A nanobody against a RelE/ParE family toxin

The surface covered by the nanobody was a largely helical face of a type II toxin-antitoxin system RelE/ParE family toxin, with contributions from strands and loops. Aromatic and aliphatic side chains lay there among charged ones, many of them acidic. All structures were predicted, and every binding outcome was computed from them rather than measured.

Target sequence: MVVYKTRWFDRWSRKHGLQDLSLCNAVDEMMAGLYDADLGGGLFKKRIAREGQGKRSGFRTLIATNKGNRWIFVFGFPKNQRSNIDKDEQEALKRLASELLSYTDEDLEKAKLEDELIGVNCHEEN

Starting nanobody: QVQLVESGGGLVQPGRSLRLSCAASGYMASLFIMAWYRQAPGKQRELVASISLIGRTNYADSVKGRFTISRDNGKNTVYLQMNSLKPEDTAVYYCNVAGTSYWGQGTQVTVSS

Predicted structure:
């Protein structure tokens, strides 16, 4: 199992204090079937609670996944700033998800070398 | 929320080259798969080339080997290098976020003697 952030998500998540551990926990929950919406094309919506802020503060994230060995956080927003993404944003994100999930191992290594995908350190055995 | 501005069009002789640019701005601009389309007078808009986040490309058969799409994600800019131009390449060229209603205003390319 490998977890990534897009370059955009990495910058956004760091700006909002969303830690890699919270992303790993979200993936564990999604593997157990706990997600908010299946948007099609391997794109899923998942809410993540903000650490130490209570349940009224949090984030909505969008994740590209085959629910196996590839998990990529592509977009997110604070729950108190937007209710949802619009139709064009959703279509663009679904096309991005489909592309990312079609990547070969060589494509993934290239994306990592160019800092377009950043690895998330999750403790697989923890 | 995405804004696209094309540039680099013009009048050129057959066999010459042009380079088009598409500057993208807005909230999510750096995330997207980008495409160039063209529309000749009286014809439907057709896909010319597309490029993924990491530079994976696709081309229409009519331009393969002559046109090269590229991107600079640091500048949110997509380019179309057009070599060996032919009169049938005459069209308005549009930048688009693939699969969306986000279009630029277009830049005219005219290939004529």
């Amino acid at each position: 199992m490998v977890v990534y952030k897009t370059r955009w998500f990495d910058r956004w998540s760091r700006k909002h204090g969303l830690q890699d551990l919270s992303l790993c926990n979200a993936v564990d929950e999604m593997m157990a079937g706990l997600y908010d919406a299946d948007l099609g094309g391997g794109l899923f919506k998942k809410r993540i609670a903000r650490e130490g802020q209570g349940k009224r503060s949090g984030f909505r994230t969008l994740i590209a996944t085959n629910k196996g060995n590839r998990w990529i956080f592509v977009f997110g927003f604070p729950k108190n700033q937007r209710s949802n993404i619009d139709k064009d944003e959703q279509e663009a994100l679904k096309r991005l998800a489909s592309e990312l999930l079609s990547y070969t191992d060589e494509d993934l290594e290239k994306a990592k070398l160019e800092d377009e995908l950043i690895g998330v350190n999750c403790h697989e055995e923890n | 929320q995405v804004q696209l501005v094309e540039s680099g069009g013009g009048l050129v002789q057959p066999g010459r080259s042009l380079r088009l640019s598409c500057a993208a701005s807005g909230y999510m601009a750096s995330l997207f798969i980008m495409a160039w389309y063209r529309q000749a007078p009286g014809k439907q808009r057709e896909l010319v080339a597309s490029i993924s986040l990491i530079g994976r490309t696709n081309y229409a058969d009519s331009v393969k080997g002559r046109f090269t799409i590229s991107r600079d994600n640091g500048k949110n800019t997509v380019y179309l290098q057009m070599n060996s131009l032919k009169p049938e390449d005459t069209a308005v060229y549009y930048c688009n976020v693939a699969g969306t209603s986000y279009w630029g205003q277009g830049t005219q390319v005219t290939v004529s003697s």

Numbering runs sequentially along each chain, not by an antibody scheme. Replacements were always in the binder, and each variant was built on and compared with the incumbent, the best design so far.

Variant 1 carried L31M/I54E. In CDR1, L31 had rested on target W8 and L96; in CDR2, I54 had lain against target Y103, D107, A111 and E116. The predicted effect on affinity was strongly detrimental. No reliable pose emerged. A carboxylate near target D107 and E116 was plausibly repelled, although the methionine may have contributed.

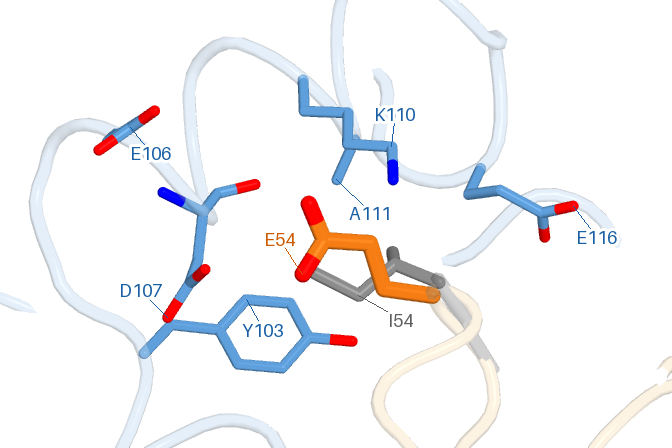
I54E beside target Y103, D107, A111 and E116, with the old side chain gray, the new one orange and target residues blue. Throughout, dashed lines are the polar contacts of just the one model drawn; the text follows the consensus of the predictions, so the two can differ.

Variant 2 carried F32W/S52H. F32 in CDR1 had touched target A92, and S52 in CDR2 had hydrogen-bonded to target E99. With both replaced, the modelled interaction was about as strong as the incumbent's. W32 still met A92, while H52 leaned on E99 without the hydrogen bond. The larger rings apparently fitted without net benefit, and the pair was not kept.

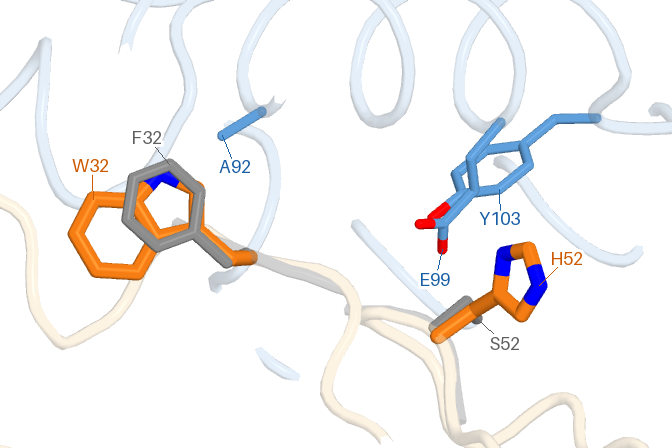
F32W and S52H with target A92, E99 and Y103.

Variant 3 combined I54V, shortening the side chain beside target Y103 and A111, with G99F in CDR3, where glycine had grazed target E91 and R95. Relative to the incumbent, predicted binding deteriorated. The complex could not be modelled with confidence, so lost nonpolar contact could not be distinguished from crowding by the new ring.

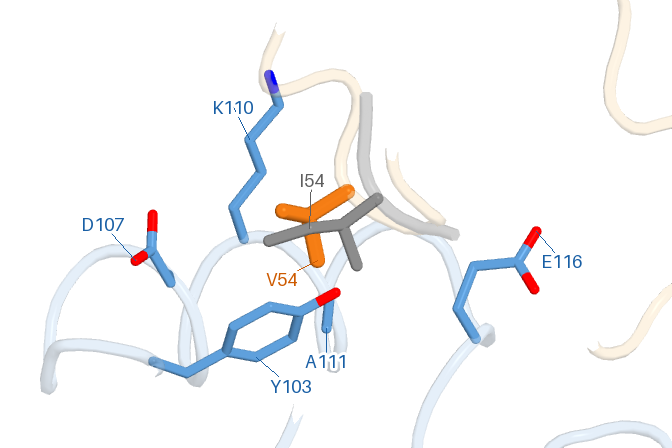
I54V with target Y103, D107, A111 and E116.

Variant 4 carried M28P/I54V. M28 in CDR1 had lain on target F75 and E89, and I54 on the patch around target Y103. The expected effect on affinity was detrimental. The pose was again uncertain. Proline restricts the backbone and lacks methionine's reach, which may have disturbed CDR1.

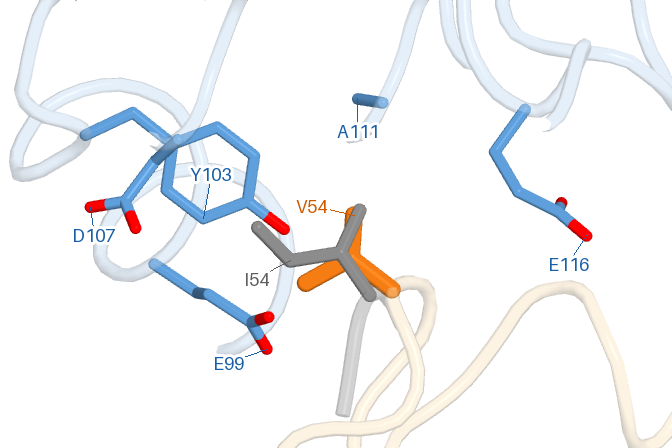
I54V with target E99, Y103, D107, A111 and E116.

Variant 5 carried L31I/G99Q. L31 had contacted target W8 and L96, while G99 had lain at the fringe of target E91 and R95. Once these replacements were made, the computed interaction was undermined. No dependable pose was found. Branching nearer the backbone at binder position 31, or a side chain in place of glycine, could have spoiled the fit.

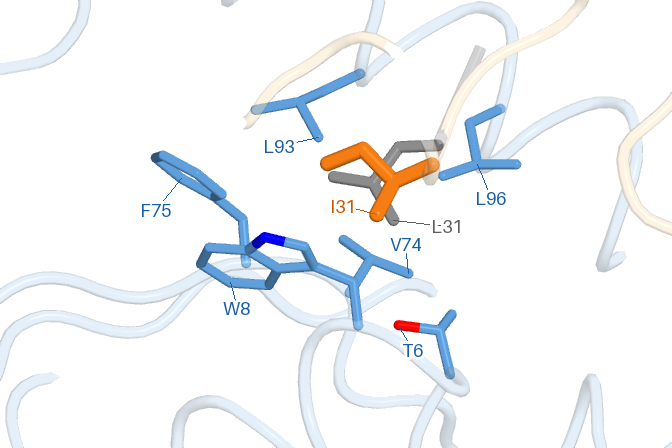
L31I among target T6, W8, V74, F75, L93 and L96.

Variant 6 carried Y27H/G99I. Y27 in CDR1 had rested against target W8 and F75, and G99 had scarcely reached target R95. Against the incumbent, modelled binding declined, and the binder's placement was unresolved. A smaller, more polar ring might cover that aromatic patch less well, but the loss of glycine was also a possible cause.

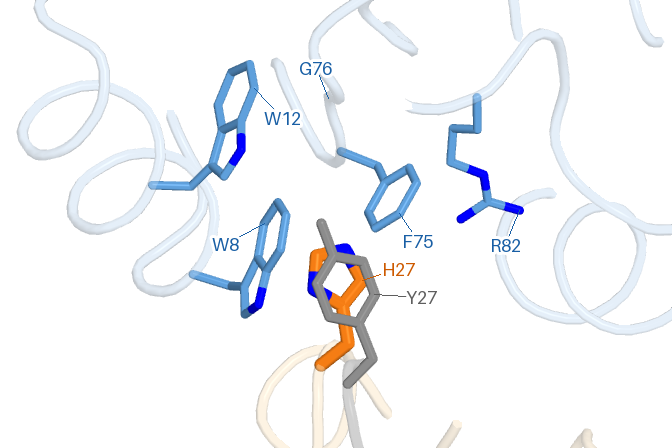
Y27H with target W8, W12, F75 and R82.

Variant 7 carried S30T/I54V. S30 in CDR1 had brushed target W8; I54 had met target Y103, D107, A111 and E116. Essentially no effect on affinity was expected. T30 remained peripheral, and V54 kept Y103 and A111. Valine thus seemed tolerable here, casting suspicion on its partners in variants 3 and 4. The starting design remained the incumbent.

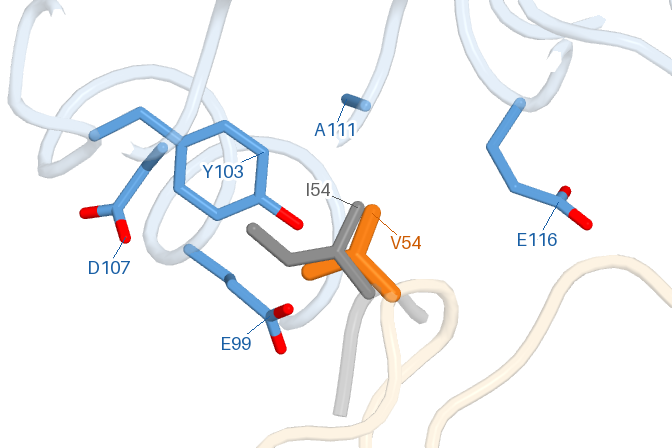
I54V near target Y103, D107, A111 and E116.

Variant 8 carried I33T/S52T. I33 in CDR1 had pressed against target R95 and E99, and S52 had hydrogen-bonded to that same glutamate. With the threonines in place, the predicted interaction was strengthened. T33 now hydrogen-bonded to E99, T52 packed against it, and binder Y27 gained contact with target E89. A hydroxyl probably suited this charged spot better than a hydrocarbon, though neither replacement was tested alone. Both were carried forward.

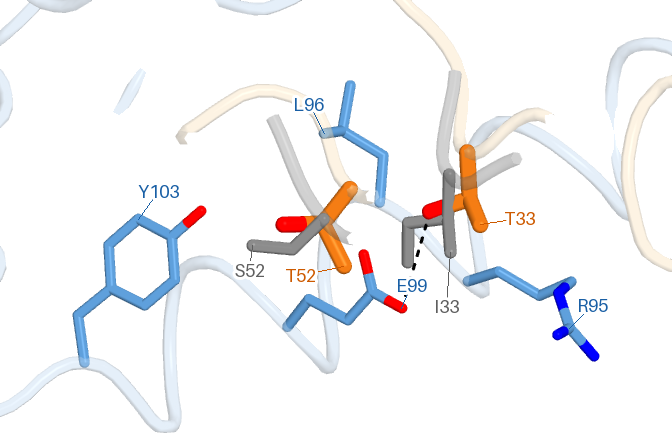
I33T and S52T with target R95, L96, E99 and Y103.

Variant 9 carried A29G/L53Y. A29 in CDR1 had made no lasting target contact, and L53 in CDR2 had touched only target L96. Relative to the new incumbent, computed binding improved. G29 stayed clear of the target, but Y53 spread across target T6, L96, L100 and E116. It hydrogen-bonded to the backbone of target R7, to both backbone and side chain of E116, and through its own backbone to E99. Binder I54 gained a backbone hydrogen bond to E99 and contact with target K110, while T52 lost its packing on E99. Tyrosine's ring and hydroxyl seemed well matched to a nonpolar site with a polar rim, although an indirect contribution from glycine remained possible. This variant became the incumbent.

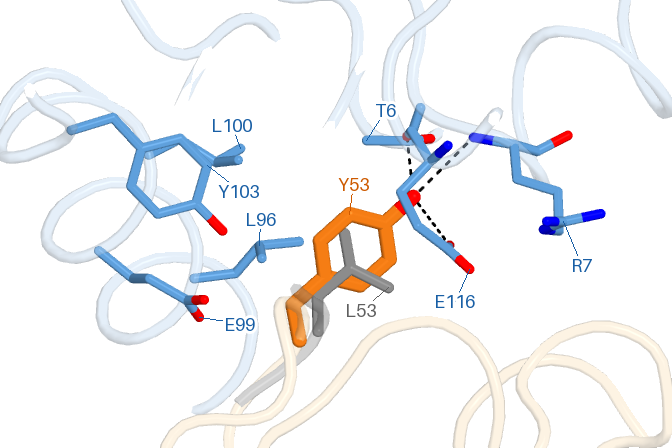
L53Y among target T6, R7, L96, E99, L100 and E116.

Variant 10 carried F32Q/S101D. F32 had by now covered target A92, L93 and L96, and S101 in CDR3 had hydrogen-bonded to target D88 through side chain and backbone. The modelled effect on affinity was severely detrimental, with no credible pose. Either an amide on the hydrophobic patch or a carboxylate facing D88 could have been responsible.

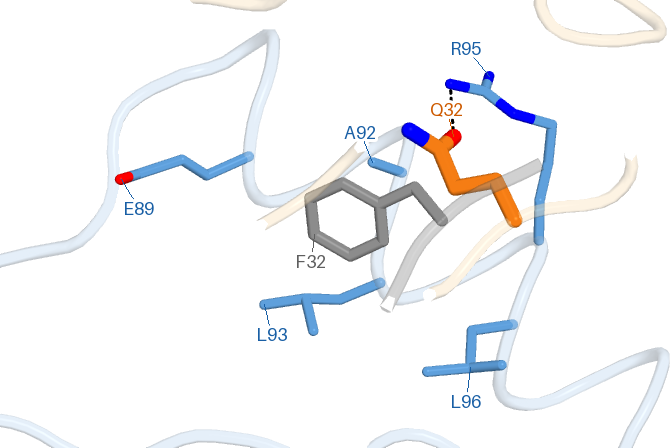
F32Q with target A92, L93 and L96.

Variant 11 carried I54V/T100S. I54 had packed against target Y103, K110 and A111, with backbone hydrogen bonds to E99 and K110; T100 in CDR3 had rested on target D88. Once each had lost a methyl group, the expected interaction was greatly undermined. V54 engaged only Y103, while S100 still touched D88. The looser hold of CDR2 may have accounted for part of the loss.

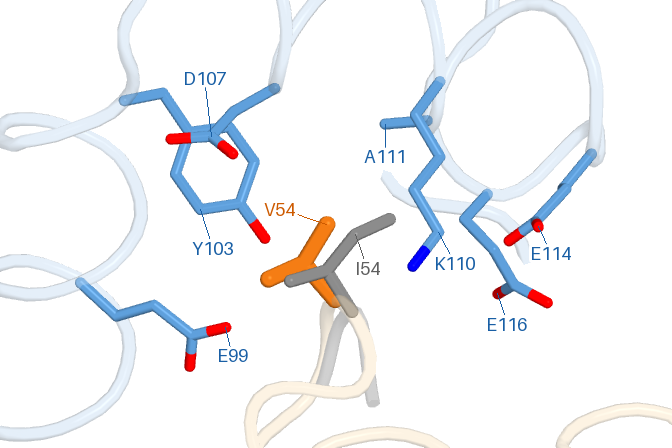
I54V with target E99, Y103, K110 and A111.

Variant 12 carried I54V/G99Y. I54 had spanned target Y103, K110 and A111, and G99 had only skimmed target R95. Compared with the incumbent, predicted binding weakened. V54 shifted to target D107 and K110, losing the backbone hydrogen bonds, and Y99 lay against R95. The new contact apparently did not compensate for the rearrangement.

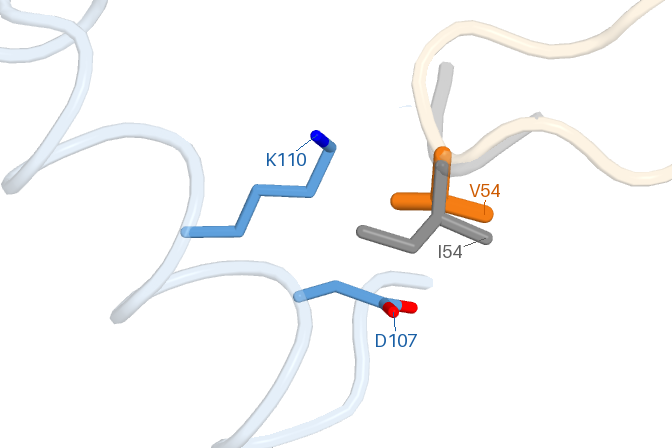
I54V with target D107 and K110, the old binder laid onto the new pose.

Variant 13 carried G99Y/T100S, at neighbouring CDR3 positions that had respectively grazed target R95 and packed on target D88. The computed effect on affinity was markedly detrimental. Y99 reached R95 and S100 retained D88, so the contacts did not explain the decline.

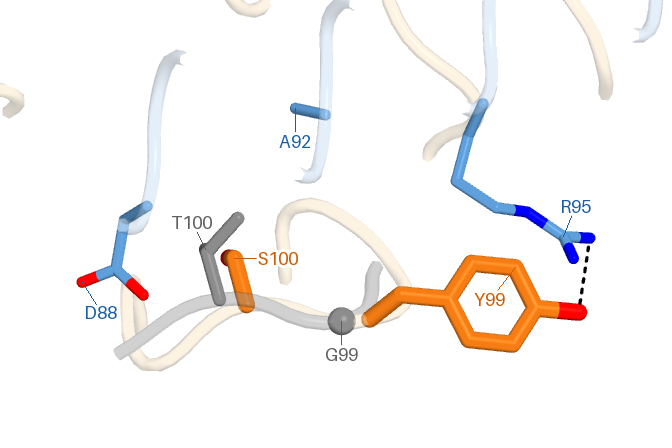
T100S and G99Y with target D88, A92 and R95.

Variant 14 carried G55D/G99Y. G55 in CDR2 had lacked a steady partner, and G99 had hardly touched target R95. With both glycines replaced, the modelled interaction was much weakened. Y99 again met R95, but D55 sat close to the like charge of target E114. Binder I54 lost its backbone bond to target E99 and its packing on K110, and framework N73 its packing on target E116. Repulsion may have displaced CDR2.

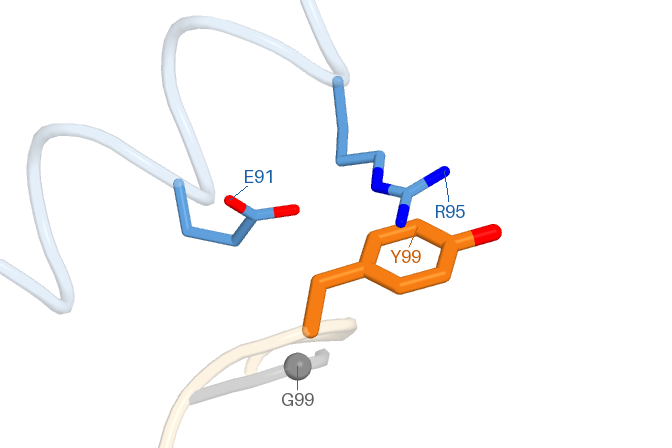
G99Y with target E91 and R95.

Variant 15 carried G55D/T100S, at one position free of regular target contact and another that had leaned on target D88. Relative to the incumbent, expected binding deteriorated. D55 again approached target E114, and S100 almost left D88. Binder Y53 lost a hydrogen bond to target E116, and I54 loosened as in variant 14. Gains elsewhere, including a salt bridge from framework K75 to target E116, seemed insufficient to offset this.

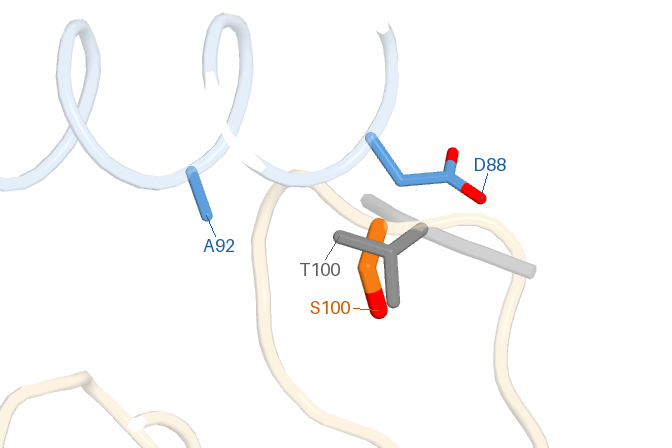
T100S with target D88 and A92.

Variant 16 carried A98G/T100S in CDR3. A98 had been marginally in touch with target R95, and T100 had contacted target D88. The predicted effect on affinity was heavily detrimental. G98 remained marginal, S100 had no consistent contact, and binder S101 lost its backbone hydrogen bond to D88. A more flexible loop may have held that aspartate less securely.

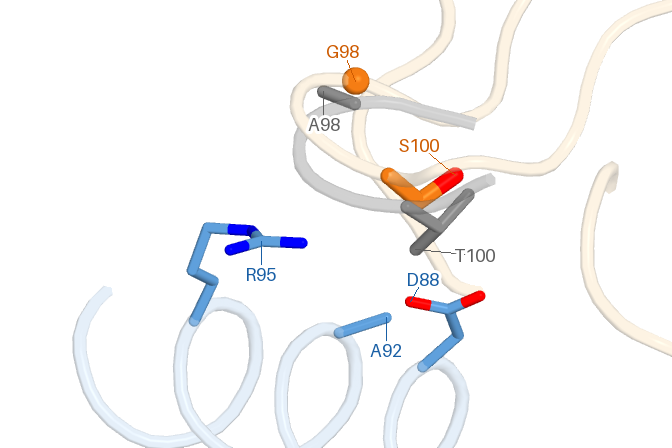
T100S and A98G with target D88, A92 and R95.

Variant 17 carried F32L/T52S. F32 had covered target A92, L93 and L96, and T52 had hydrogen-bonded to target E99. After these replacements, the computed interaction was sharply undermined. L32 reached only A92, S52 scarcely met E99, and binder I54 lost its backbone bond to that glutamate. The smaller side chains probably underfilled the interface, despite added packing by binder R56 and T100.

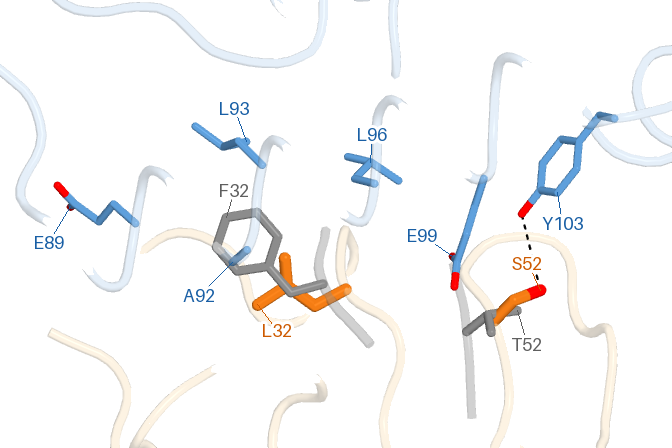
F32L and T52S with target A92, L93, L96 and E99.

Variant 18 carried Y27W/I54Y. Y27 had packed on target W8, F75 and E89 and hydrogen-bonded to E89; I54 had lain against target Y103, K110 and A111. Against the incumbent, modelled binding fell steeply. W27 kept the tyrosine's contacts and added target L93, whereas Y54 held Y103 and E99 but lost K110 and A111. A poor fit of the ring in CDR2 was the likelier cause, though it was not isolated.

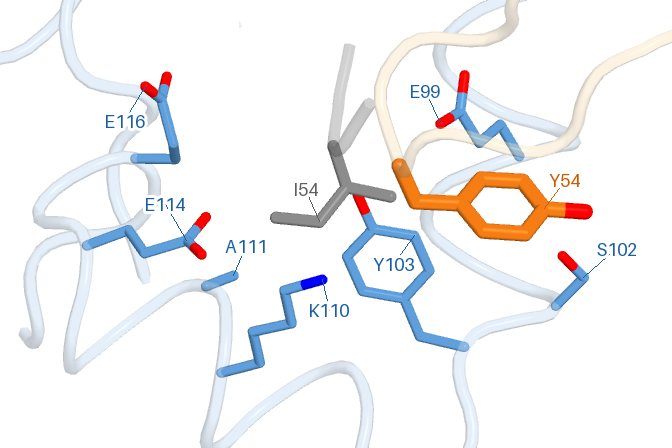
I54Y with target E99, Y103, K110 and A111.

The best design overall was variant 9, which differed from the start by A29G/I33T/S52T/L53Y. It was predicted to bind far better than the starting nanobody, with moderate confidence in the modelled interface.

Final sequence: QVQLVESGGGLVQPGRSLRLSCAASGYMGSLFTMAWYRQAPGKQRELVASITYIGRTNYADSVKGRFTISRDNGKNTVYLQMNSLKPEDTAVYYCNVAGTSYWGQGTQVTVSS

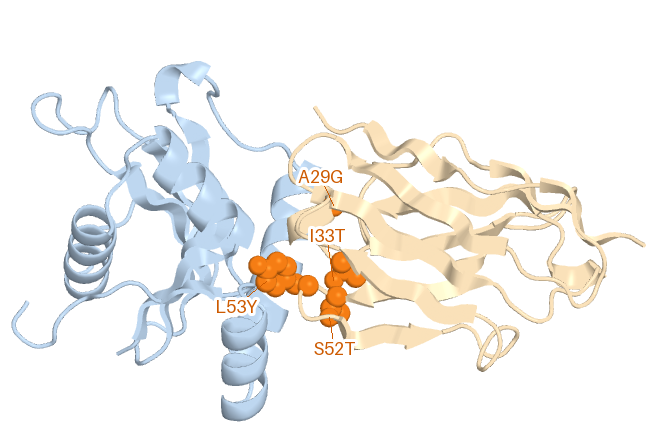
The whole final complex, target pale blue and binder pale orange, with side chains that differ from the start as orange spheres.

For this target, the predictions favored aromatic and aliphatic CDR1 side chains, Y27, L31 and F32, over the hydrophobic patch of target W8, F75, A92, L93 and L96. Near target E99 they favored small hydroxyl-bearing residues, T33 and T52, although the hydrogen bond from T33 came and went between models. In CDR2 they favored a tyrosine at 53 reaching target L100 and E116, an isoleucine at 54 against target Y103, K110 and A111, and the positive R56 paired with target D107. Framework N73 hydrogen-bonded to target E116, while binder T100, S101 and Y102 held target D88 and D86.

They disfavored acidic residues at binder positions 54, 55 and 101, all near target carboxylates, as well as smaller side chains at 32, any tested substitute for G99, and serine in place of T100. Because replacements came in pairs, these cautions rested on recurring patterns and chemical inference rather than on isolated effects.